# Fitting a nanobody to a RelE/ParE family toxin

A surface that mixes greasy side chains with charges of both signs poses a chemical problem: a binder must cover the nonpolar parts without leaving polar groups stranded away from water. Here that surface is a largely helical face, edged by a strand, on a type II toxin-antitoxin system RelE/ParE family toxin from Campylobacterales. The binder is a nanobody.

The target sequence, possibly one domain of the protein: MFDVQTLNEQVDNQIKELPVSLRAKFLSNMELLAEFGNKLGEPYVSAFGDGLFELRAKGKEGIARGFFTFQKDKIVIIFHCFIKKSQKTPRNELQKARKILSQIKGGK

The starting nanobody: QVQLVESGGGLVQPGRSLRLSCAASGYILRLYDMAWYRQAPGKQRELVASIDVLDRTNYADSVKGRFTISRDNGKNTVYLQMNSLKPEDTAVYYCNVIYFNYWGQGTQVTVSS

Folding the sequences together gives this model.
């Protein structure tokens, strides 16, 4: 069983700001991620290479997306969360995610 | 997976106070909306109090001014402070994660002379 965490208070706030029913779906999918870890795949998780993954939850308000990475000892860090109506991950959000991930890995 | 354990129930005289605790094990209590429910024998389970992720609270009319819901996210715990208890408050009290079907086993509160 994996330990799913958020990087910091900013990410907590990003999740808290989701519409209520969409937040519940996203949290439910975080529980699936805790249970299945790297075995959880589409449609819940997309892989972007270099340790970058995206957890998704769909609702009527759009798609909640949370970028995450795996750490040692079965830890999962969710480090960026946002909502978009598009199925496609926006390029600017992907660029933000890769920058944050580089900082996480560089601070080892 | 969130697990909920209620405690703090007991037998008390009318007018006294009890503090119920709901310990959540799992991960991130601060991201969930939480509630206390109660169920008296032969009655439907009813909402007593709720607290959302922004610490906004709501109460059943029958308990307003007497009960206070709160949380300590550092201890992963939700509380229900119950003051001026009445015999009609007698019930099993349950902690619940709102929008999820996660319930504890409950804690019995009995208010009797």
């Amino acid at each position: 069983m994996f330990d799913v965490q958020t990087l910091n208070e900013q990410v907590d706030n990003q999740i808290k700001e989701l519409p209520v029913s969409l937040r519940a779906k996203f949290l439910s999918n975080m529980e699936l991620l805790a249970e299945f870890g790297n075995k959880l795949g589409e449609p819940y998780v997309s892989a972007f290479g270099d340790g970058l993954f995206e957890l998704r939850a769909k609702g009527k308000e759009g798609i909640a997306r949370g970028f995450f990475t795996f750490q040692k000892d079965k830890i999962v860090i969710i480090f960026h969360c946002f909502i978009k109506k598009s199925q496609k991950t926006p390029r600017n959000e992907l660029q933000k995610a890769r920058k944050i991930l580089s900082q996480i890995k560089g601070g080892k | 997976q969130v697990q909920l354990v209620e405690s703090g129930g007991g037998l008390v005289q009318p007018g006294r106070s009890l503090r119920l605790s709901c310990a959540a094990s799992g991960y991130i209590l601060r991201l969930y909306d939480m509630a206390w429910y109660r169920q008296a024998p032969g009655k439907q389970r009813e909402l007593v109090a709720s607290i959302d992720v922004l610490d906004r609270t709501n109460y059943a009319d029958s308990v307003k001014g007497r009960f206070t819901i709160s949380r300590d996210n550092g201890k992963n715990t939700v509380y229900l402070q119950m003051n001026s208890l009445k015999p009609e408050d007698t019930a099993v009290y349950y902690c619940n994660v709102i929008y999820f079907n996660y319930w504890g086993q409950g804690t019995q509160v009995t208010v009797s002379s």

Residues are numbered sequentially along each chain, not by an antibody scheme. Every structure and binding outcome described here is a computational prediction, not a measurement. Each variant is compared with the parent sequence, the best design up to that point.

## The CDR1 and CDR2 contacts

V53W enlarges a CDR2 valine that rests against the target's Lys16 and Arg23. Predicted binding is far weaker, and the substitution is dropped. No reliable pose emerges, so new contacts cannot be read, but the space beside these long basic side chains may be too tight for an indole.

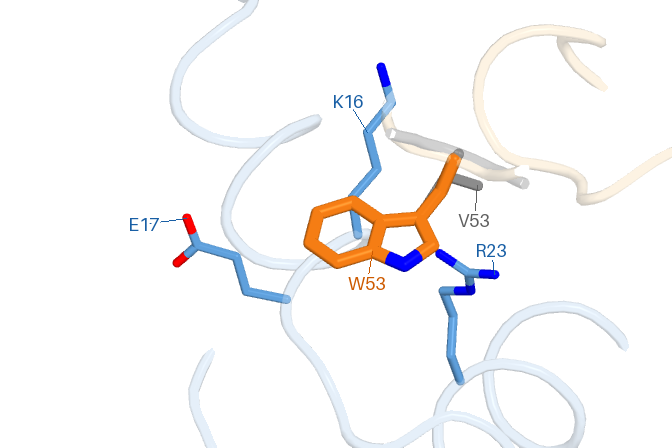
V53W near the target's Lys16, Glu17 and Arg23, with the old side chain gray, the new one orange and target residues blue. In every panel, a dashed line is a polar contact in that particular model; only those that persist from model to model count as bonds in the text.

In CDR1, Leu31 nestles among the target's Asp12, Ile15, Lys16 and Leu27. With L31Y the modelled interface deteriorates sharply, so leucine stays. The variant has no dependable placement on the target. A rigid ring tipped with a hydroxyl probably fits poorly in this partly nonpolar recess.

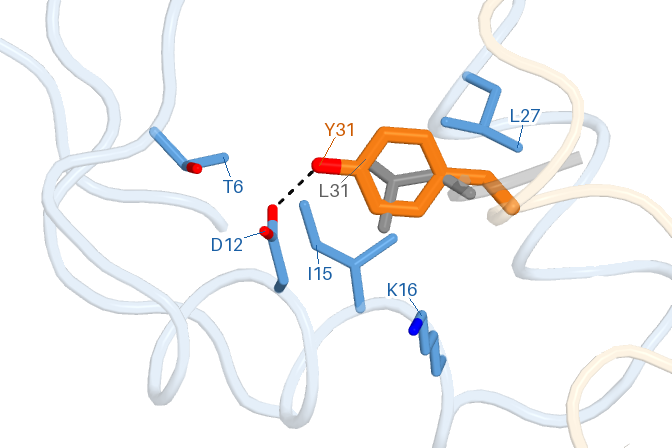
L31Y with the target's Thr6, Asp12, Ile15, Lys16 and Leu27.

R30E reverses the charge of a CDR1 arginine that hydrogen-bonds to the target's Thr6 and lies along Asp12, forming a salt bridge with it. This is predicted to diminish binding greatly and is rejected. The pose becomes uncertain, plausibly because one carboxylate now faces another and the hydrogen-bond donor is gone.

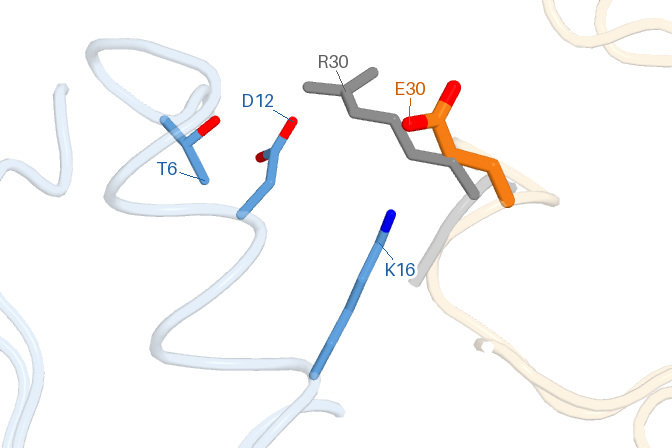
R30E, laid onto the parent's pose, beside the target's Thr6, Asp12 and Lys16.

## CDR3 and the rim of the site

Phe100 of CDR3 covers the target's Ala24 and Ser28. The variant F100H outperforms the parent in silico and replaces it. Histidine retains Ala24, reaches Leu27 and hydrogen-bonds to Ser28, although the binder's Tyr27 loses touch with the target's Glu31. An imidazole likely suits this half-polar spot because it offers both a flat face and a partner for the serine hydroxyl.

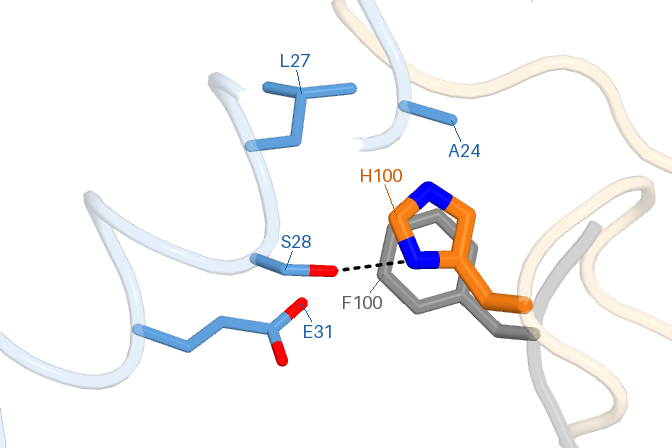
F100H with the target's Ala24, Leu27, Ser28 and Glu31.

L54H alters a CDR2 leucine that has no consistent contact with the target. The modelled interface improves, and His54 is carried forward. It only grazes the target's Lys16. A more polar residue may be comfortable at this charged rim, but so light a contact hardly explains the gain.

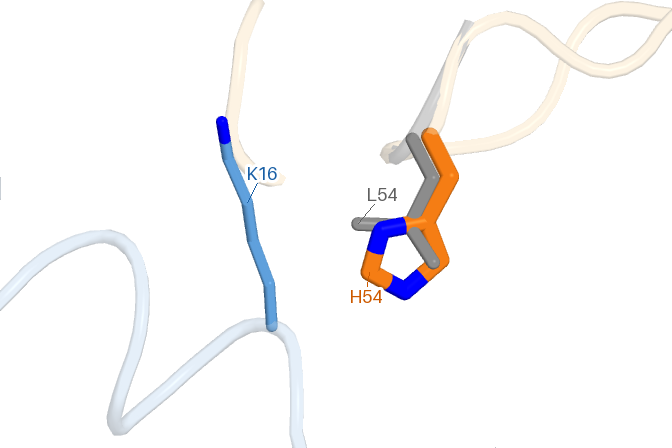
L54H beside the target's Lys16.

Tyr32 in CDR1 leans on the target's Leu27 and hydrogen-bonds to Glu31. Replacing it through Y32V is expected to hurt, and tyrosine remains. Valine just brushes Leu27 and cannot make the hydrogen bond. CDR3 changes too: Tyr102 lets go of the target's Glu31, and His100 loses the target's Ala24 while Tyr99 picks it up. The ring at position 32 may therefore help position the neighbouring loop.

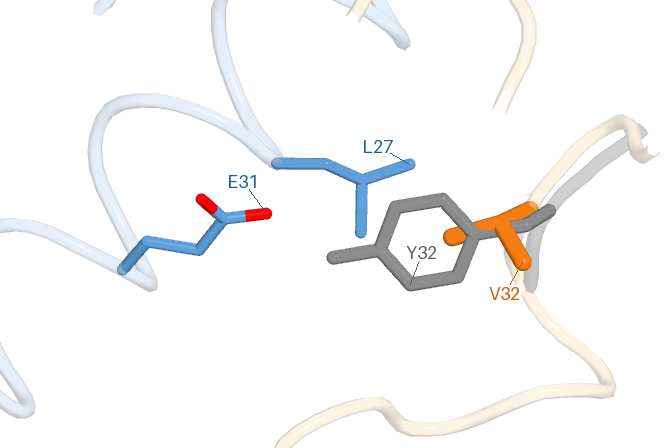
Y32V with the target's Leu27 and Glu31.

H100L replaces the histidine that spans the target's Ala24 and Leu27 and bonds to Ser28. The variant underperforms in silico and is set aside. Leucine holds only Ala24, which suggests that hydrophobicity cannot stand in for a ring able to form a hydrogen bond.

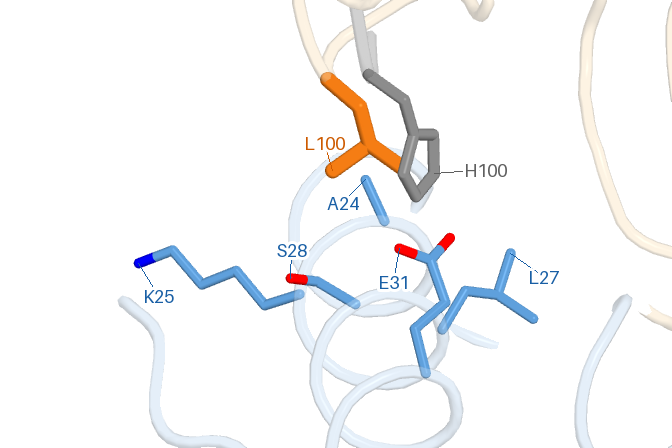
H100L with the target's Ala24, Leu27, Ser28 and Glu31.

## CDR1 at the strand and the nonpolar recess

The binder's Ile28 skims the target's Val4, Gln5, Thr6 and Met30. I28M is predicted to boost binding and joins the parent sequence. Methionine settles against Gln5, perhaps because its unbranched, flexible chain can lie along the strand in a way that isoleucine cannot.

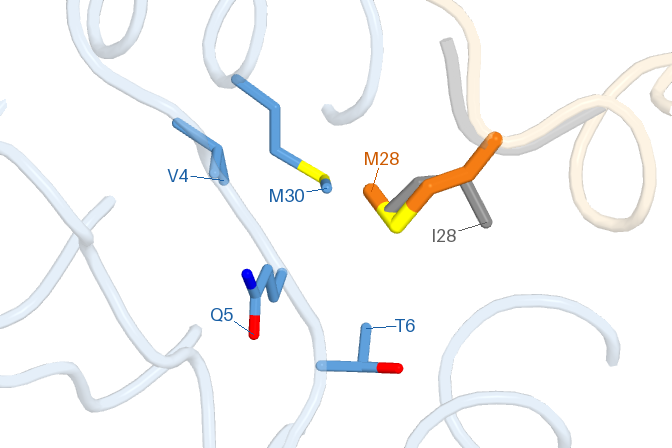
I28M near the target's Val4, Gln5, Thr6 and Met30.

L31I moves the branch point of the leucine that sits among the target's Asp12, Ile15, Lys16 and Leu27. Predicted binding is weaker, so the parent stands. Isoleucine touches the same residues, leaving the contacts uninformative. Since the two are isomers, the difference presumably lies in shape or backbone preference.

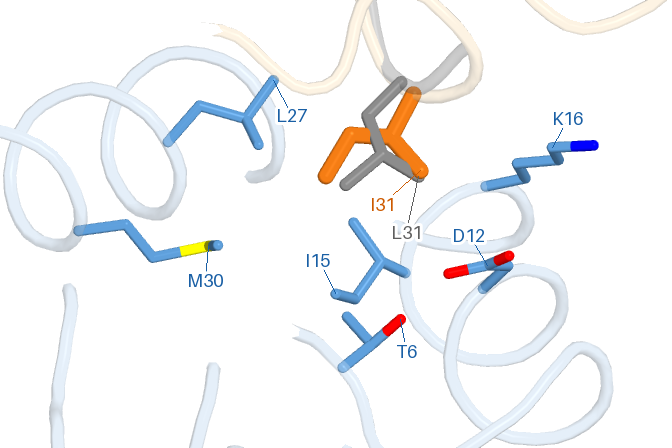
L31I with the target's Asp12, Ile15, Lys16 and Leu27.

## Around the target's Lys16, Arg23 and Ala24

V53D and Y99W come together, replacing the valine against the target's Lys16 and Arg23 and a CDR3 tyrosine on the target's Val20. The modelled interface deteriorates severely, and neither is kept. Asp53 stays against both basic residues, adding a salt bridge to Arg23 and a backbone hydrogen bond with Lys16. The binder's Leu31 also gains a backbone hydrogen bond with Arg23. Trp99, however, lies over Ala24 and Leu27 instead of Val20, while the binder's His100 loses Ala24 and its Tyr102 loses Glu31. Burying a charge or crowding CDR3 could each be responsible, and a new salt bridge evidently guarantees nothing.

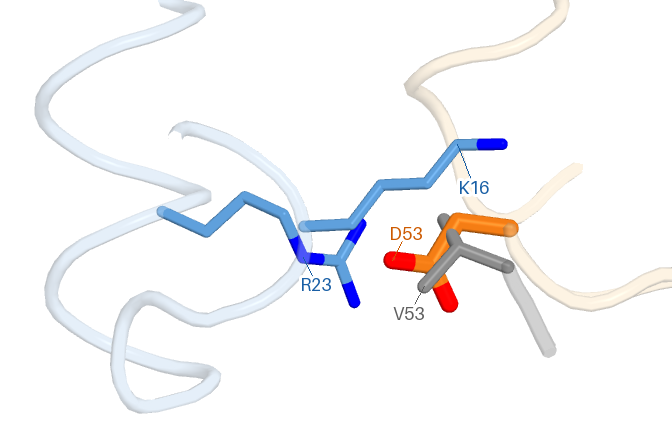
V53D with the target's Lys16 and Arg23.

V53F puts a phenyl ring in place of that same valine beside the target's Lys16 and Arg23. It is expected to hurt badly and is discarded. Phenylalanine meets the same partners, so the contacts do not account for the loss. Taken with the tryptophan result, it suggests limited room.

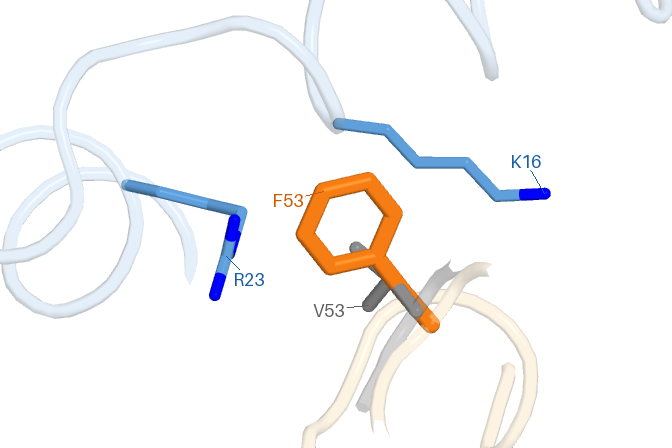
V53F with the target's Lys16 and Arg23.

The pair H54Y and H100F replaces histidines of the parent: His54 now rests on the target's Lys16, and His100 covers Ala24, Leu27 and Ser28, bonding to the last. The variant underperforms in silico, and both histidines stay. Tyr54 keeps Lys16, but Phe100 gives up Leu27 and the hydrogen bond. The binder's Tyr102 also leaves the target's Glu31, while its Val2 reaches Glu31 and its Met28 reaches Val4. The result agrees with the earlier preference for His100, though the effect of Tyr54 is not isolated.

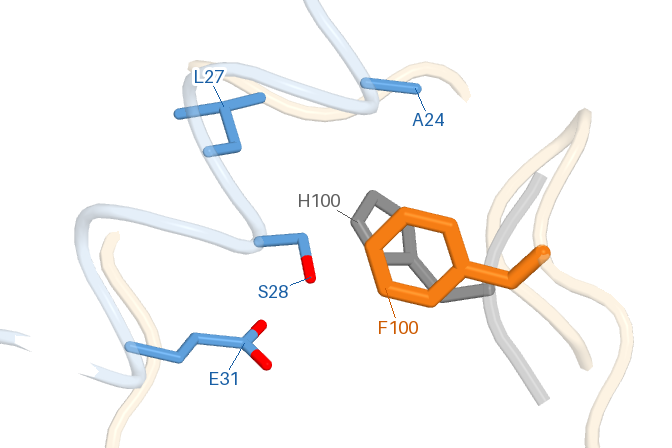
H100F with the target's Ala24, Leu27, Ser28 and Glu31.

Y27I and Y99R replace a CDR1 tyrosine that now lacks a stable target contact and the CDR3 tyrosine on the target's Val20. Predicted binding is stronger, and both enter the parent sequence. Ile27 lightly touches the target's Glu31. Arg99 lies across Val20 and Ala24, despite bringing its positive charge near the target's Arg23. Its long aliphatic stem may cover these small residues while the tip stays solvated, but neither substitution can be credited separately.

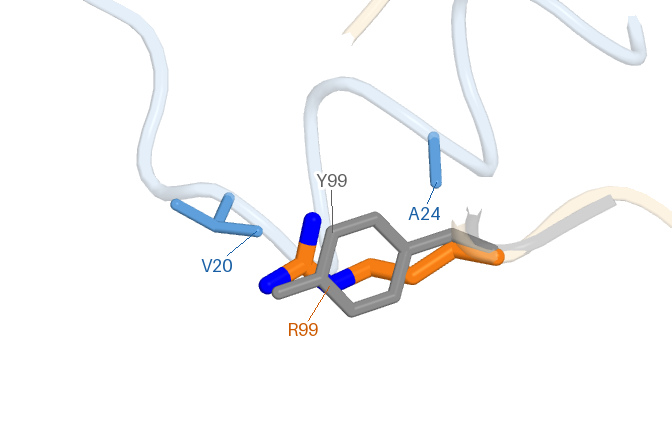
Y99R with the target's Val20 and Ala24.

## The tyrosines facing the target's Glu31

The binder's Tyr32 and Tyr102 each hydrogen-bond to the target's Glu31, with the Tyr32 ring on Leu27 and the Tyr102 ring on Glu31 itself. Y32F with Y102F is predicted to diminish binding and is not adopted. Phe32 retains Leu27, Phe102 only grazes Glu31, and the hydrogen bonds vanish. Since only hydroxyls are removed, at least one of them probably matters.

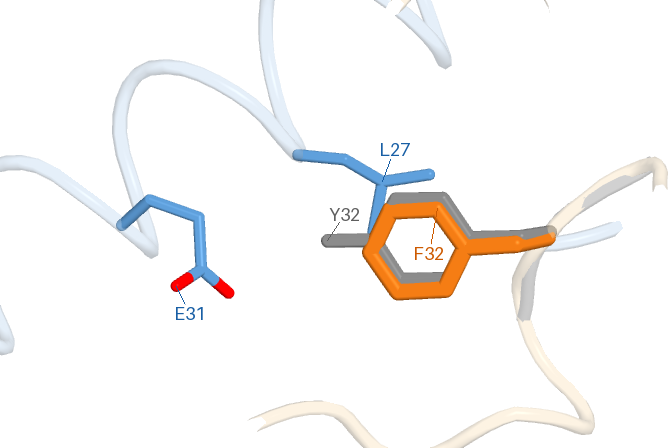
Y32F with the target's Leu27 and Glu31.

Y32Q offers a flexible amide in place of the tyrosine that bridges the target's Leu27 and Glu31. The modelled interface deteriorates markedly, so the parent is unchanged. Glutamine makes only glancing contact with either residue. Elsewhere, the binder's Met28 and His100 lose the target's Gln5 and Ala24, respectively, and its Arg99 is no longer close to Arg23. A donor without the ring's reach and rigidity seems insufficient.

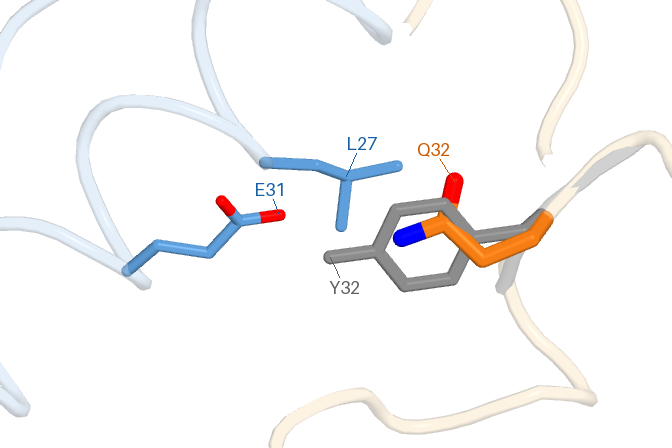
Y32Q with the target's Leu27 and Glu31.

Y32H and Y102N put shorter polar residues at both positions that bond to the target's Glu31. This variant underperforms by a wide margin in silico and is rejected. His32 still meets the target's Leu27, but Asn102 has no lasting contact, and the binder's Arg99 comes away from Val20, Arg23 and Ala24. Neither new residue bonds to Glu31, probably for lack of length, though their separate costs are unknown.

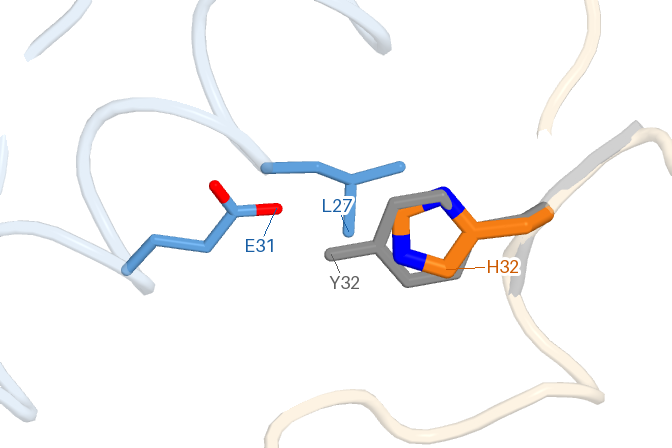
Y32H with the target's Leu27 and Glu31.

## The positions flanking the target's Leu27

L31F introduces an aromatic ring where the binder's leucine meets the target's Asp12, Ile15, Lys16 and Leu27. It is expected to hurt, and leucine is retained. Phenylalanine trades Lys16 for Thr6, and the binder's Met28 loses the target's Gln5. The larger side chain may sit differently in the recess and disturb the rest of CDR1.

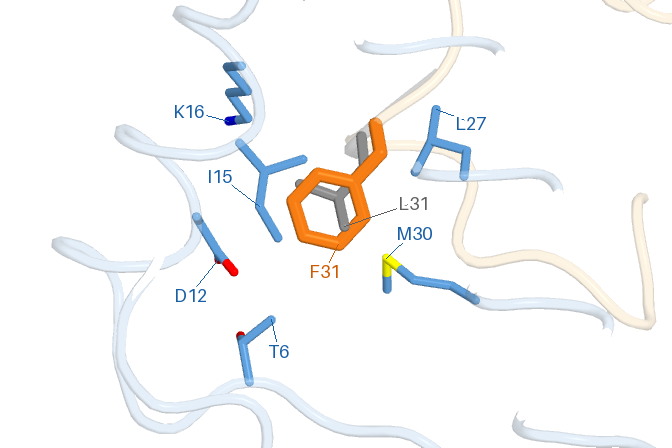
L31F with the target's Thr6, Asp12, Ile15, Lys16 and Leu27.

H100V shortens the side chain that covers the target's Ala24, Leu27 and Ser28 and bonds to that serine. Predicted binding is much weaker, so histidine stays. Valine merely skims Ala24, Ser28 and Glu31, and the binder's Arg99 is no longer near the target's Arg23. Like leucine and phenylalanine, valine has no side-chain partner for Ser28, and its smaller reach may deepen the loss.

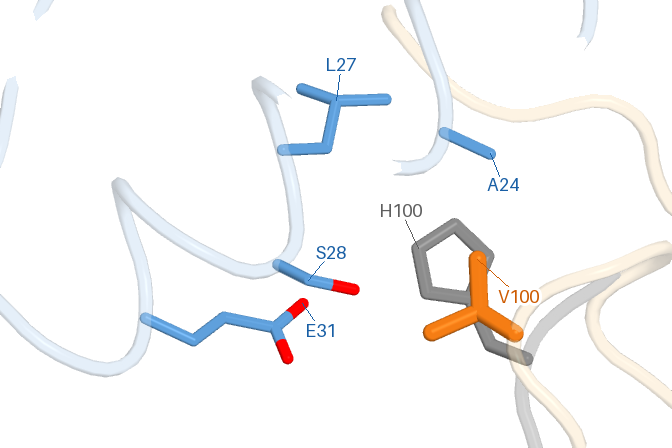
H100V with the target's Ala24, Leu27, Ser28 and Glu31.

L31D places a carboxylate at the leucine position bordered by the target's Asp12, Ile15, Lys16 and Leu27. This is predicted to diminish binding drastically and is not kept. No trustworthy pose results. Aspartate would likely leave Ile15 and Leu27 poorly covered and be repelled by Asp12, costs that nearby Lys16 apparently cannot offset.

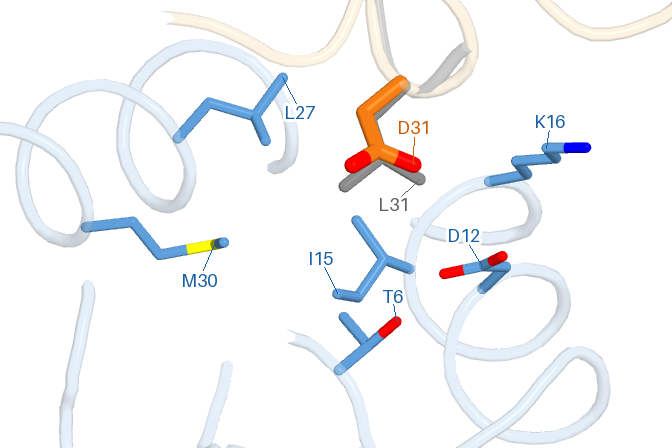
L31D, laid onto the parent's pose, with the target's Asp12, Ile15, Lys16 and Leu27.

## The whole interface

The best design overall carries Y27I, I28M, L54H, Y99R and F100H. It far outperforms the starting nanobody in silico, and its interface is modelled with confidence.

Its sequence: QVQLVESGGGLVQPGRSLRLSCAASGIMLRLYDMAWYRQAPGKQRELVASIDVHDRTNYADSVKGRFTISRDNGKNTVYLQMNSLKPEDTAVYYCNVIRHNYWGQGTQVTVSS

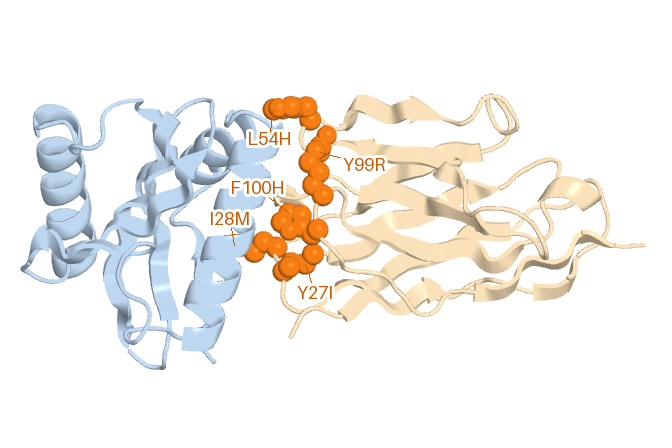
The final complex, with the target pale blue, the binder pale orange and side chains that differ from the start as orange spheres.

The predictions favor a closely fitted nonpolar centre surrounded by well-placed polar partners. At binder position 31 they favor leucine against the target's Ile15 and Leu27, over its isomer, aromatic rings or an acid. At position 53 they favor compact valine beside the target's Lys16 and Arg23, and disfavor large rings.

Among the polar contacts, the models favor the binder's Arg30 for the target's Asp12 and Thr6, Tyr32 and Tyr102 for Glu31, and His100 for Ser28. The binder's Asp33 also forms a salt bridge with the target's Arg23, although it is never varied. At the edges, Met28 and His54 are each predicted to help, while Ile27 and Arg99 are supported only as a pair.

The changes to avoid, on this computed evidence, are an acid facing the target's Asp12, shortening the tyrosines at Glu31 or stripping them of their hydroxyls, and a purely nonpolar side chain opposite Ser28.